The site on this target, the bacterial addiction module toxin RelE, poses a mixed chemical problem. Hydrophobic side chains on strands and helices lie among glutamates and arginines, so a binder must cover greasy surface while accommodating charges of both signs. The binder here is a nanobody, numbered sequentially along its chain rather than by an antibody scheme. All structures and binding effects below are computed, not measured.

Target sequence: MHMKRLFWIGSSREDLKEFPDEVRNEMGHGLYLAQMGERHNHAKTLSGLGSAKIIEIRENDRSGTYRVVYSVEMEEFIFVLHAFQKKSKSGISTPKQDVNLIKRRLKEAESLYKELTRENNNEKKDQI

Starting nanobody: EVQLVESGGGLVQAGGSLRLSCVASGIISREAVLAWYRQPPGNERDWVATIVLSTTYYADSVKGRFTVSRDNAKNTLYLQMNSLEPEDTATYYCWDEDRDIWGQGTLVTVSS

Modelled complex:
Amino acid sequence: MHMKRLFWIGSSREDLKEFPDEVRNEMGHGLYLAQMGERHNHAKTLSGLGSAKIIEIRENDRSGTYRVVYSVEMEEFIFVLHAFQKKSKSGISTPKQDVNLIKRRLKEAESLYKELTRENNNEKKDQI
Amino acid sequence: EVQLVESGGGLVQAGGSLRLSCVASGIISREAVLAWYRQPPGNERDWVATIVLSTTYYADSVKGRFTVSRDNAKNTLYLQMNSLEPEDTATYYCWDEDRDIWGQGTLVTVSS
Repeated sequence: MHMKRLFWIGSSREDLKEFPDEVRNEMGHGLYLAQMGERHNHAKTLSGLGSAKIIEIRENDRSGTYRVVYSVEMEEFIFVLHAFQKKSKSGISTPKQDVNLIKRRLKEAESLYKELTRENNNEKKDQI
Repeated sequence: EVQLVESGGGLVQAGGSLRLSCVASGIISREAVLAWYRQPPGNERDWVATIVLSTTYYADSVKGRFTVSRDNAKNTLYLQMNSLEPEDTATYYCWDEDRDIWGQGTLVTVSS
């Protein structure tokens, strides 16, 4: 099995880098497992977002709950959509603003996926 | 062994514009993820913008003012910086994510 290539959508890479060290390392390991076609023990499929291929990894720390959400496209690519901290201990559901961001970034990932898989000949600009 | 070289930095008045260039010594694939970062004096390196194919992302602090682009024929990444503010003063670096290589940086100083 070849390792899937991973792309960061929007600011998701920089957002993950701000997590506490232990959380960041565990999320990185979870994303590595996803690239190998596996799932982290704390990963689950997100329902209600219109796609069965959206997966969330959750990790807890003293400062709260951290989440990384990614999608898997055609067994070729991992798109990291969002990395965020849920407010510590208040509420159990994903905040509406984070759900809306995930939905928007999924559309961005689908657009990037289309460009990644199109024929290379259309990229050349040295004619005309 | 690809090297990245930034240029175009300098001293500019607030409200002004600069265009930075980052030239690669070898071929950069069309699918490469290329980015600009900046390091303000005495601070950590901050993300500015990323480009992959026709897709671009920007840090909130530069959105609407900065534009990242690339010219594949010239192996060059650009950063057009408009409406510059003193807070934009930094050394600007280009980064190739796939190779994990950085340029040496180009200094931008924005005076008020």

At the start, the binder's CDR1 meets target R5, F7, L116 and E123, while CDR2 lies against I9, G10, L112, E115 and L116. Framework and CDR3 residues reach target R5, W8, S11, R13 and E14. Each trial makes one substitution in the running best, initially this design.

Trial 1. Suppose E31T is introduced into CDR1. What happens to binding?

Result: It likely improves, and T31 is carried forward. Binder E31 forms a salt bridge with target R5 and rests on L116. Threonine keeps the L116 contact and a backbone hydrogen bond to R5, trades the salt bridge for a hydrogen bond, and adds contact with target E119. A short, neutral side chain may sit more easily beside that glutamate.

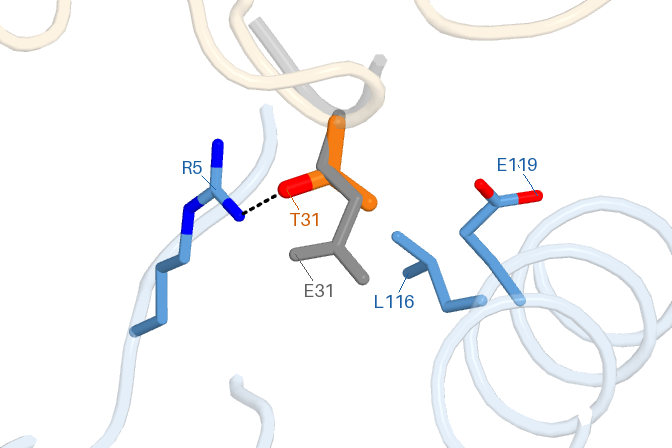
E31T with target R5, L116 and E119; close-ups show the old side chain gray, the new one orange and target residues blue. Each close-up shows one of several predicted models, with close polar atoms joined by dashes; a bond that most other predictions lack is treated as absent in the text.

Trial 2. How is binding affected by T55D, in CDR2?

Result: Very negatively, by prediction. Binder T55 only grazes target L112 and E115, and the aspartate variant yields no reliable binding pose. Repulsion from E115 is a plausible cause.

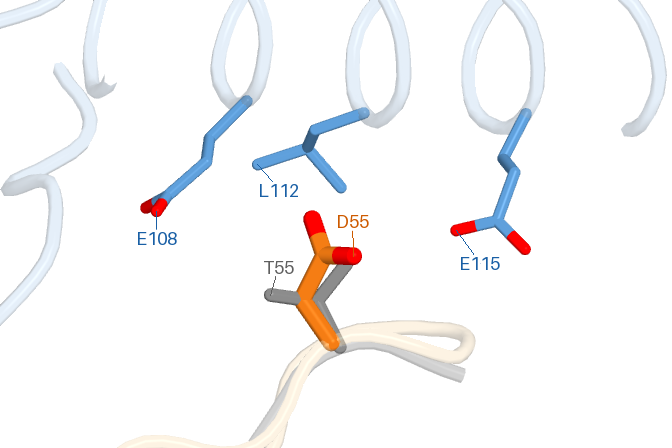
T55D laid onto the earlier pose, with target E108, L112 and E115.

Trial 3. Might the T31Y variant be expected to bind more poorly?

Result: Yes, much more poorly. Tyrosine reaches along the target helix to hydrogen-bond with E123 and the backbone of E119 and N120. However, it gives up threonine's side-chain bond to R5 and its contact with L116. The ring may be too bulky here.

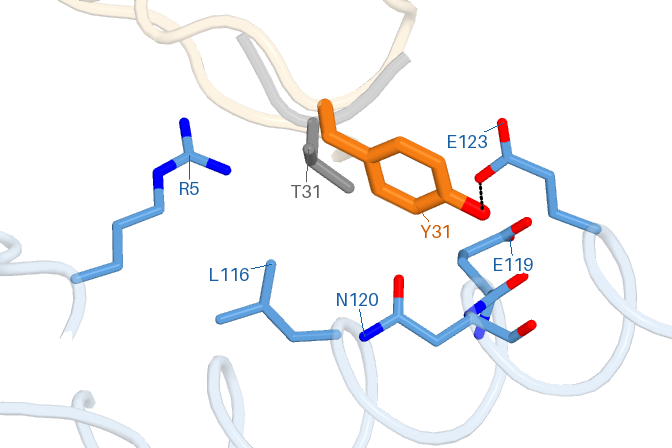
T31Y with target R5, L116, E119, N120 and E123.

Trial 4. Suppose CDR1 receives V33L. What happens to binding?

Result: It probably weakens greatly. Binder V33 lies against target F7, and with leucine no dependable pose emerges. Both side chains are hydrophobic, so the longer leucine may simply crowd the ring.

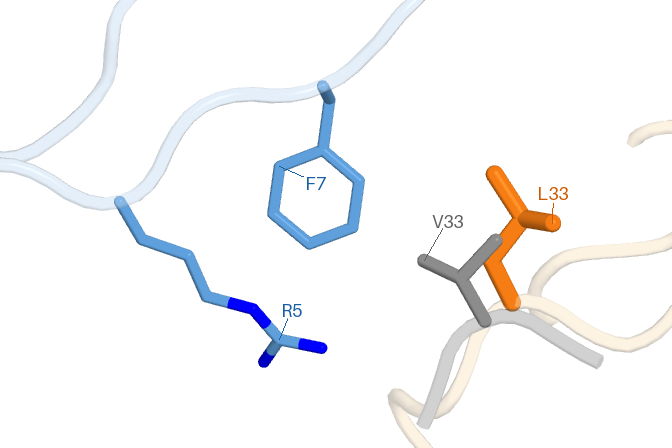
V33L with target R5 and F7.

Trial 5. How does Y57H, in CDR2, affect binding?

Result: Hardly at all, in the model, so Y57 stays. Histidine covers target I9 and G10 as tyrosine does, and adds a hydrogen bond to the G10 backbone. Either flat ring seems to suit this surface.

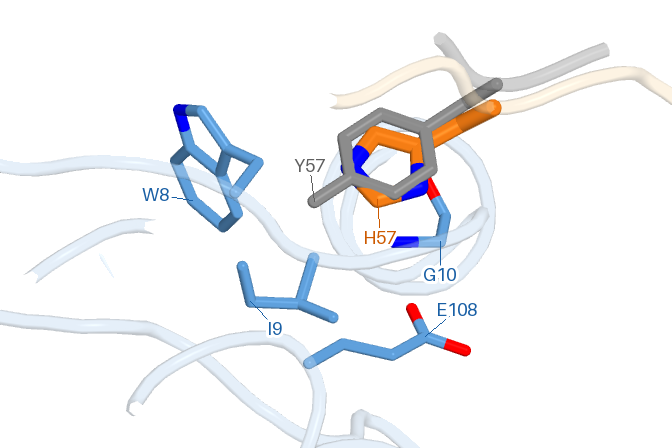
Y57H with target W8, I9, G10 and E108.

Trial 6. Would poorer binding be expected from T31K?

Result: No; predicted binding is similar, and T31 stays. Lysine retains the contacts with target L116 and E119 but loses the side-chain bond to R5. A new hydrogen bond to N120 and a salt bridge with E123 may compensate.

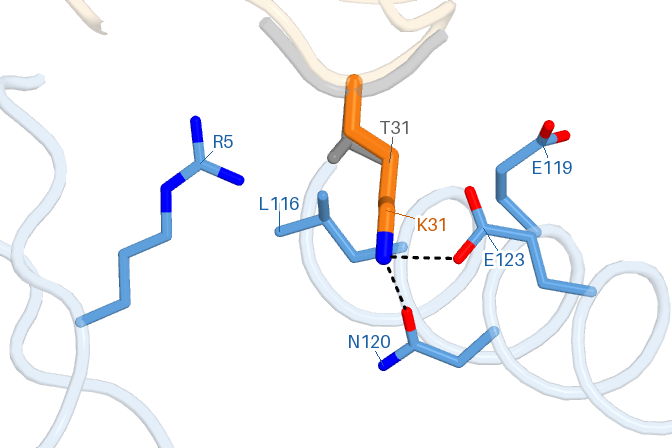
T31K with target R5, L116, E119, N120 and E123.

Trial 7. Suppose Y57K is introduced. What happens to binding?

Result: It likely falls sharply. The tyrosine ring lies over target I9 and G10, whereas the lysine variant cannot be placed with confidence. A flexible, charged chain is probably a poor replacement for that flat face.

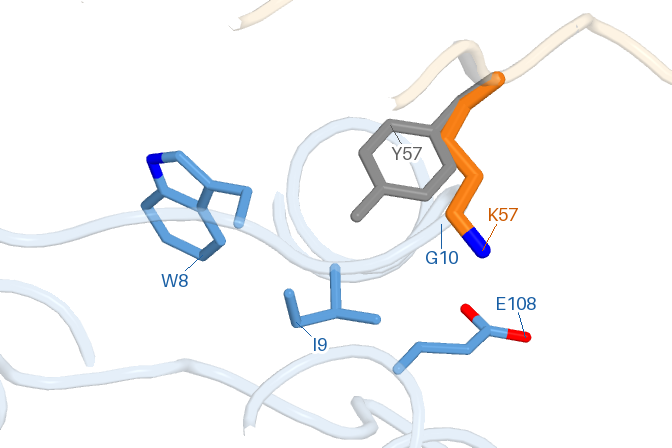
Y57K laid onto the earlier pose, with target W8, I9, G10 and E108.

Trial 8. How is binding affected by T31F?

Result: A large loss is predicted. Phenylalanine keeps threonine's contacts with target L116 and E119 and extends to N120 and E123, but its side chain cannot hydrogen-bond to R5. Binder R30 and S54 also gain hydrogen bonds. Since tyrosine fares badly too, bulk is a likely problem.

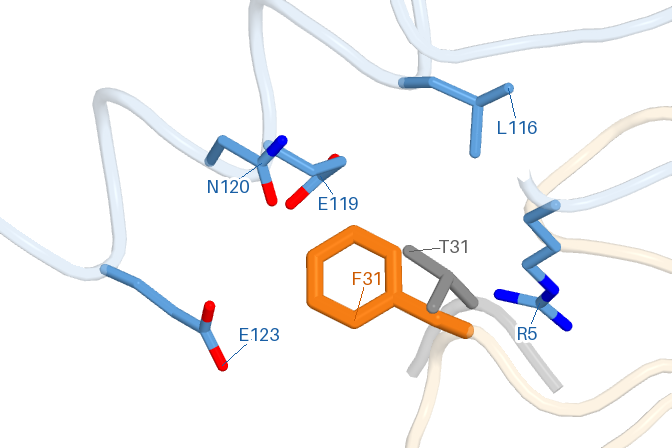
T31F with target R5, L116, E119, N120 and E123.

Trial 9. Might the Y57R variant bind more poorly?

Result: Yes, poorer binding is expected. Arginine keeps tyrosine's contacts with target I9 and G10, adding W8 and a bond to the G10 backbone. Elsewhere, binder Y37 loses its hydrogen bond to target E14, W47 leaves S11, and R30 stops leaning on E119. The local gain may unsettle the wider interface.

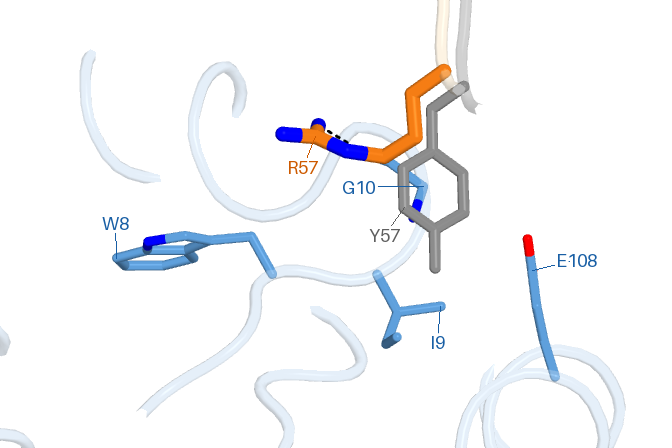
Y57R with target W8, I9, G10 and E108.

Trial 10. Suppose CDR2 receives L53P. What happens to binding?

Result: It probably becomes far weaker, with no trustworthy pose. Binder L53 rests on target E115 and L116. Proline has less reach and restricts the backbone, so it may both remove that contact and distort the loop.

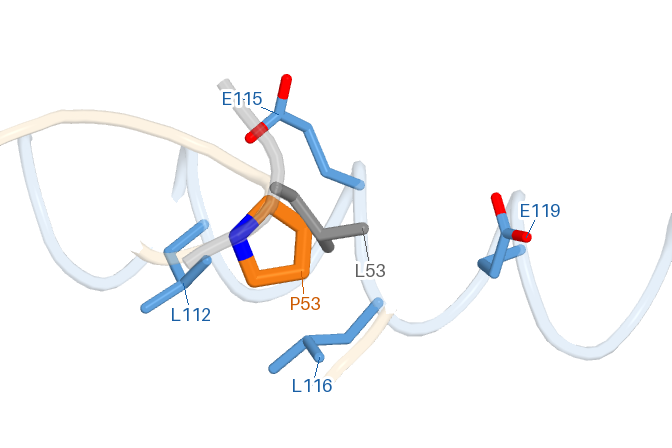
L53P laid onto the earlier pose, with target L112, E115, L116 and E119.

Trial 11. How does T31Q affect binding?

Result: Negatively, according to the model. Glutamine preserves threonine's interactions with target R5, L116 and E119 and adds a hydrogen bond to N120. The contacts do not explain the loss.

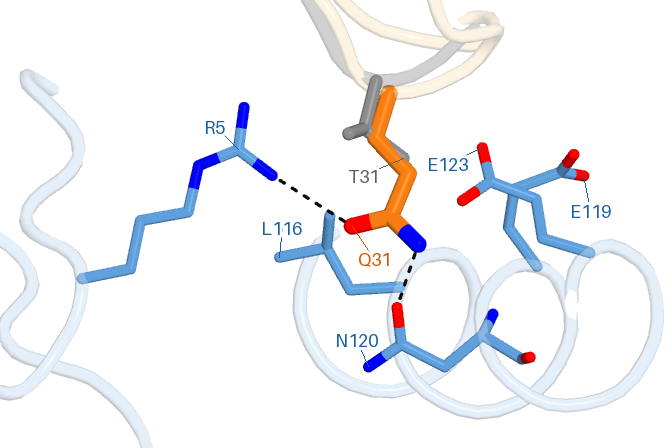
T31Q with target R5, L116, E119, N120 and E123.

Trial 12. Would A32V, in CDR1, be expected to bind more poorly?

Result: Yes, far more poorly. Binder A32 scarcely reaches target R5, yet the valine variant has no reliable pose. So slight a contact explains little, but a branched side chain might disturb the loop's shape.

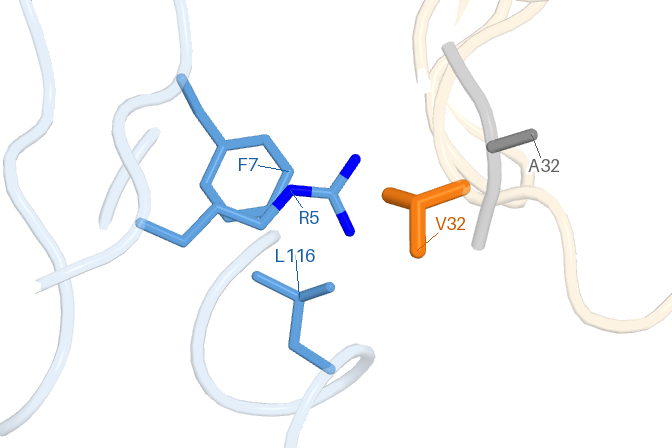
A32V with target R5, F7 and L116.

Trial 13. Suppose L53D is introduced. What happens to binding?

Result: It likely weakens severely, and no convincing complex is found. Aspartate removes leucine's hydrophobic cover for target L116 and would bring negative charge near E115 and E119. Both effects may contribute.

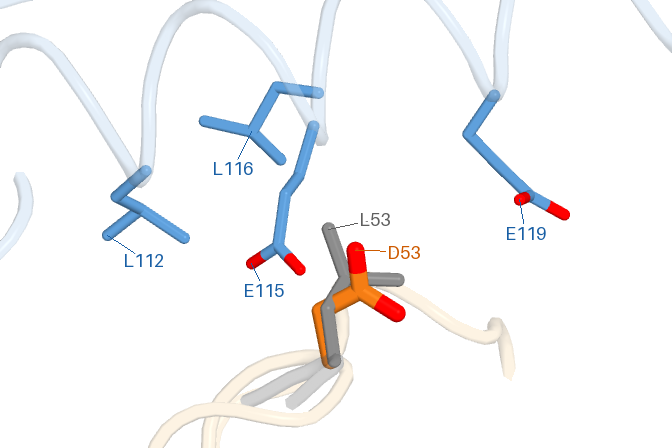
L53D laid onto the earlier pose, with target L112, E115, L116 and E119.

Trial 14. How is binding affected by R30Q, in CDR1?

Result: The predicted effect is strongly negative. In the running best, binder R30 leans on target E119 and forms a salt bridge with it. Neutral glutamine cannot form that bridge, and the pose becomes uncertain, suggesting that the charge helps anchor the loop.

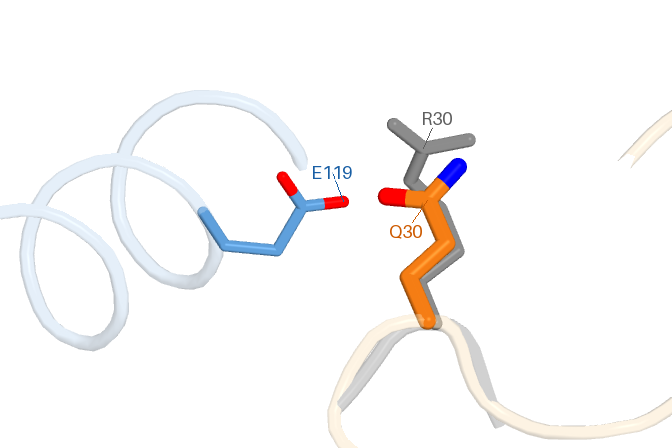
R30Q laid onto the earlier pose, with target E119.

Trial 15. Might the T31W variant bind more poorly?

Result: Yes, much poorer binding is expected. Tryptophan touches target R5, E119 and N120 and hydrogen-bonds to E123, but loses threonine's L116 contact and side-chain bond to R5. Binder R30 also stops leaning on E119, while S54 gains a backbone bond to E115. All three aromatic rings tried here seem too large.

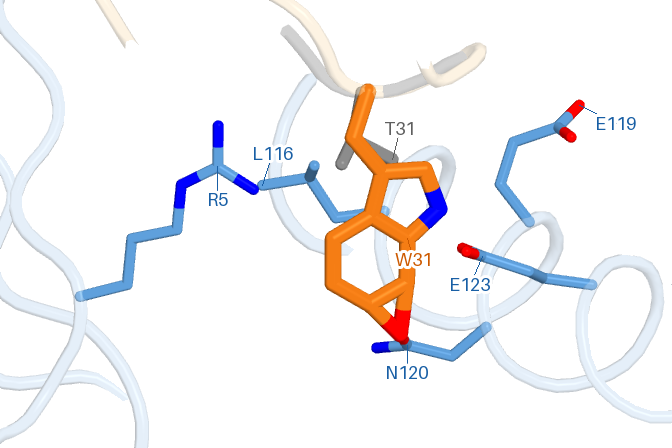
T31W with target R5, L116, E119, N120 and E123.

Trial 16. Suppose Y57W is introduced. What happens to binding?

Result: It likely improves, and W57 joins the running best. Tryptophan still covers target I9 and G10 and adds a hydrogen bond to E108, while binder S54 gains a backbone bond to E115. The indole probably suits this spot because it combines a broad face with a hydrogen-bond donor.

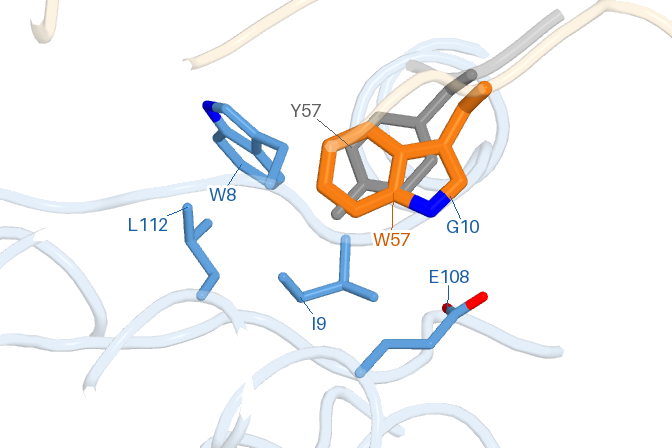
Y57W with target W8, I9, G10, E108 and L112.

Trial 17. How does W57T affect binding?

Result: Negatively, by prediction, so W57 stays. Threonine touches only target G10, losing both the I9 contact and the bond to E108. It appears too short to span them.

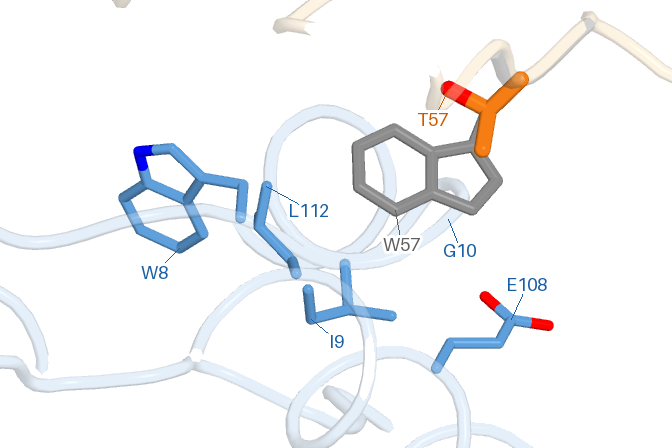
W57T with target W8, I9, G10, E108 and L112.

The best design overall carries E31T and Y57W. It is predicted to bind far better than the starting nanobody, and its interface is modelled with confidence.

Final nanobody: EVQLVESGGGLVQAGGSLRLSCVASGIISRTAVLAWYRQPPGNERDWVATIVLSTTWYADSVKGRFTVSRDNAKNTLYLQMNSLEPEDTATYYCWDEDRDIWGQGTLVTVSS

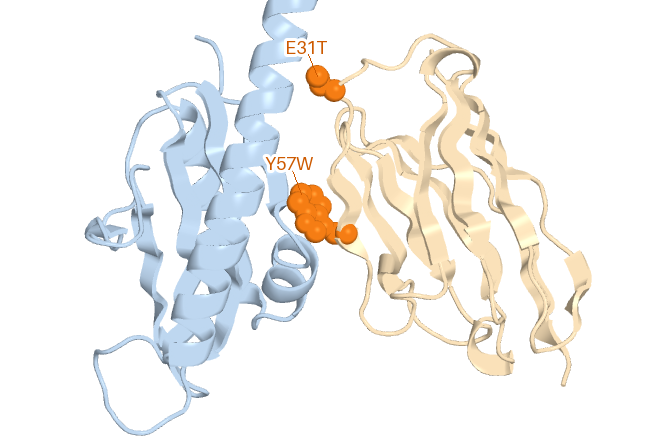
The whole final complex, with the target pale blue, the binder pale orange and the side chains that differ from the start as orange spheres.

What does this target want from a binder? In CDR1, the predictions favor a positive charge at 30 to pair with target E119, and a small, neutral hydrogen-bonding residue at 31 between target R5 and L116. Lysine does about as well as threonine there, but glutamate and glutamine do worse, and the large aromatics far worse. Binder A32 and V33 are best left compact, with the valine against target F7.

In CDR2, the predictions favor hydrophobic leucine at 53 against target L116, and a flat ring at 57 over target I9 and G10, preferably tryptophan, which also bonds to E108. They disfavor proline at 53, aspartate at 53 or 55 near the acidic helix, and lysine, arginine or threonine at 57.

Other modelled contacts go untested: binder V52 on target L112, S54 with E115, Y37 with R13 and E14, W47 on S11 and E14, W95 on R13, and D98 with R5. Overall, the predictions favor side chains of fitting size and charge over ones that merely add contacts.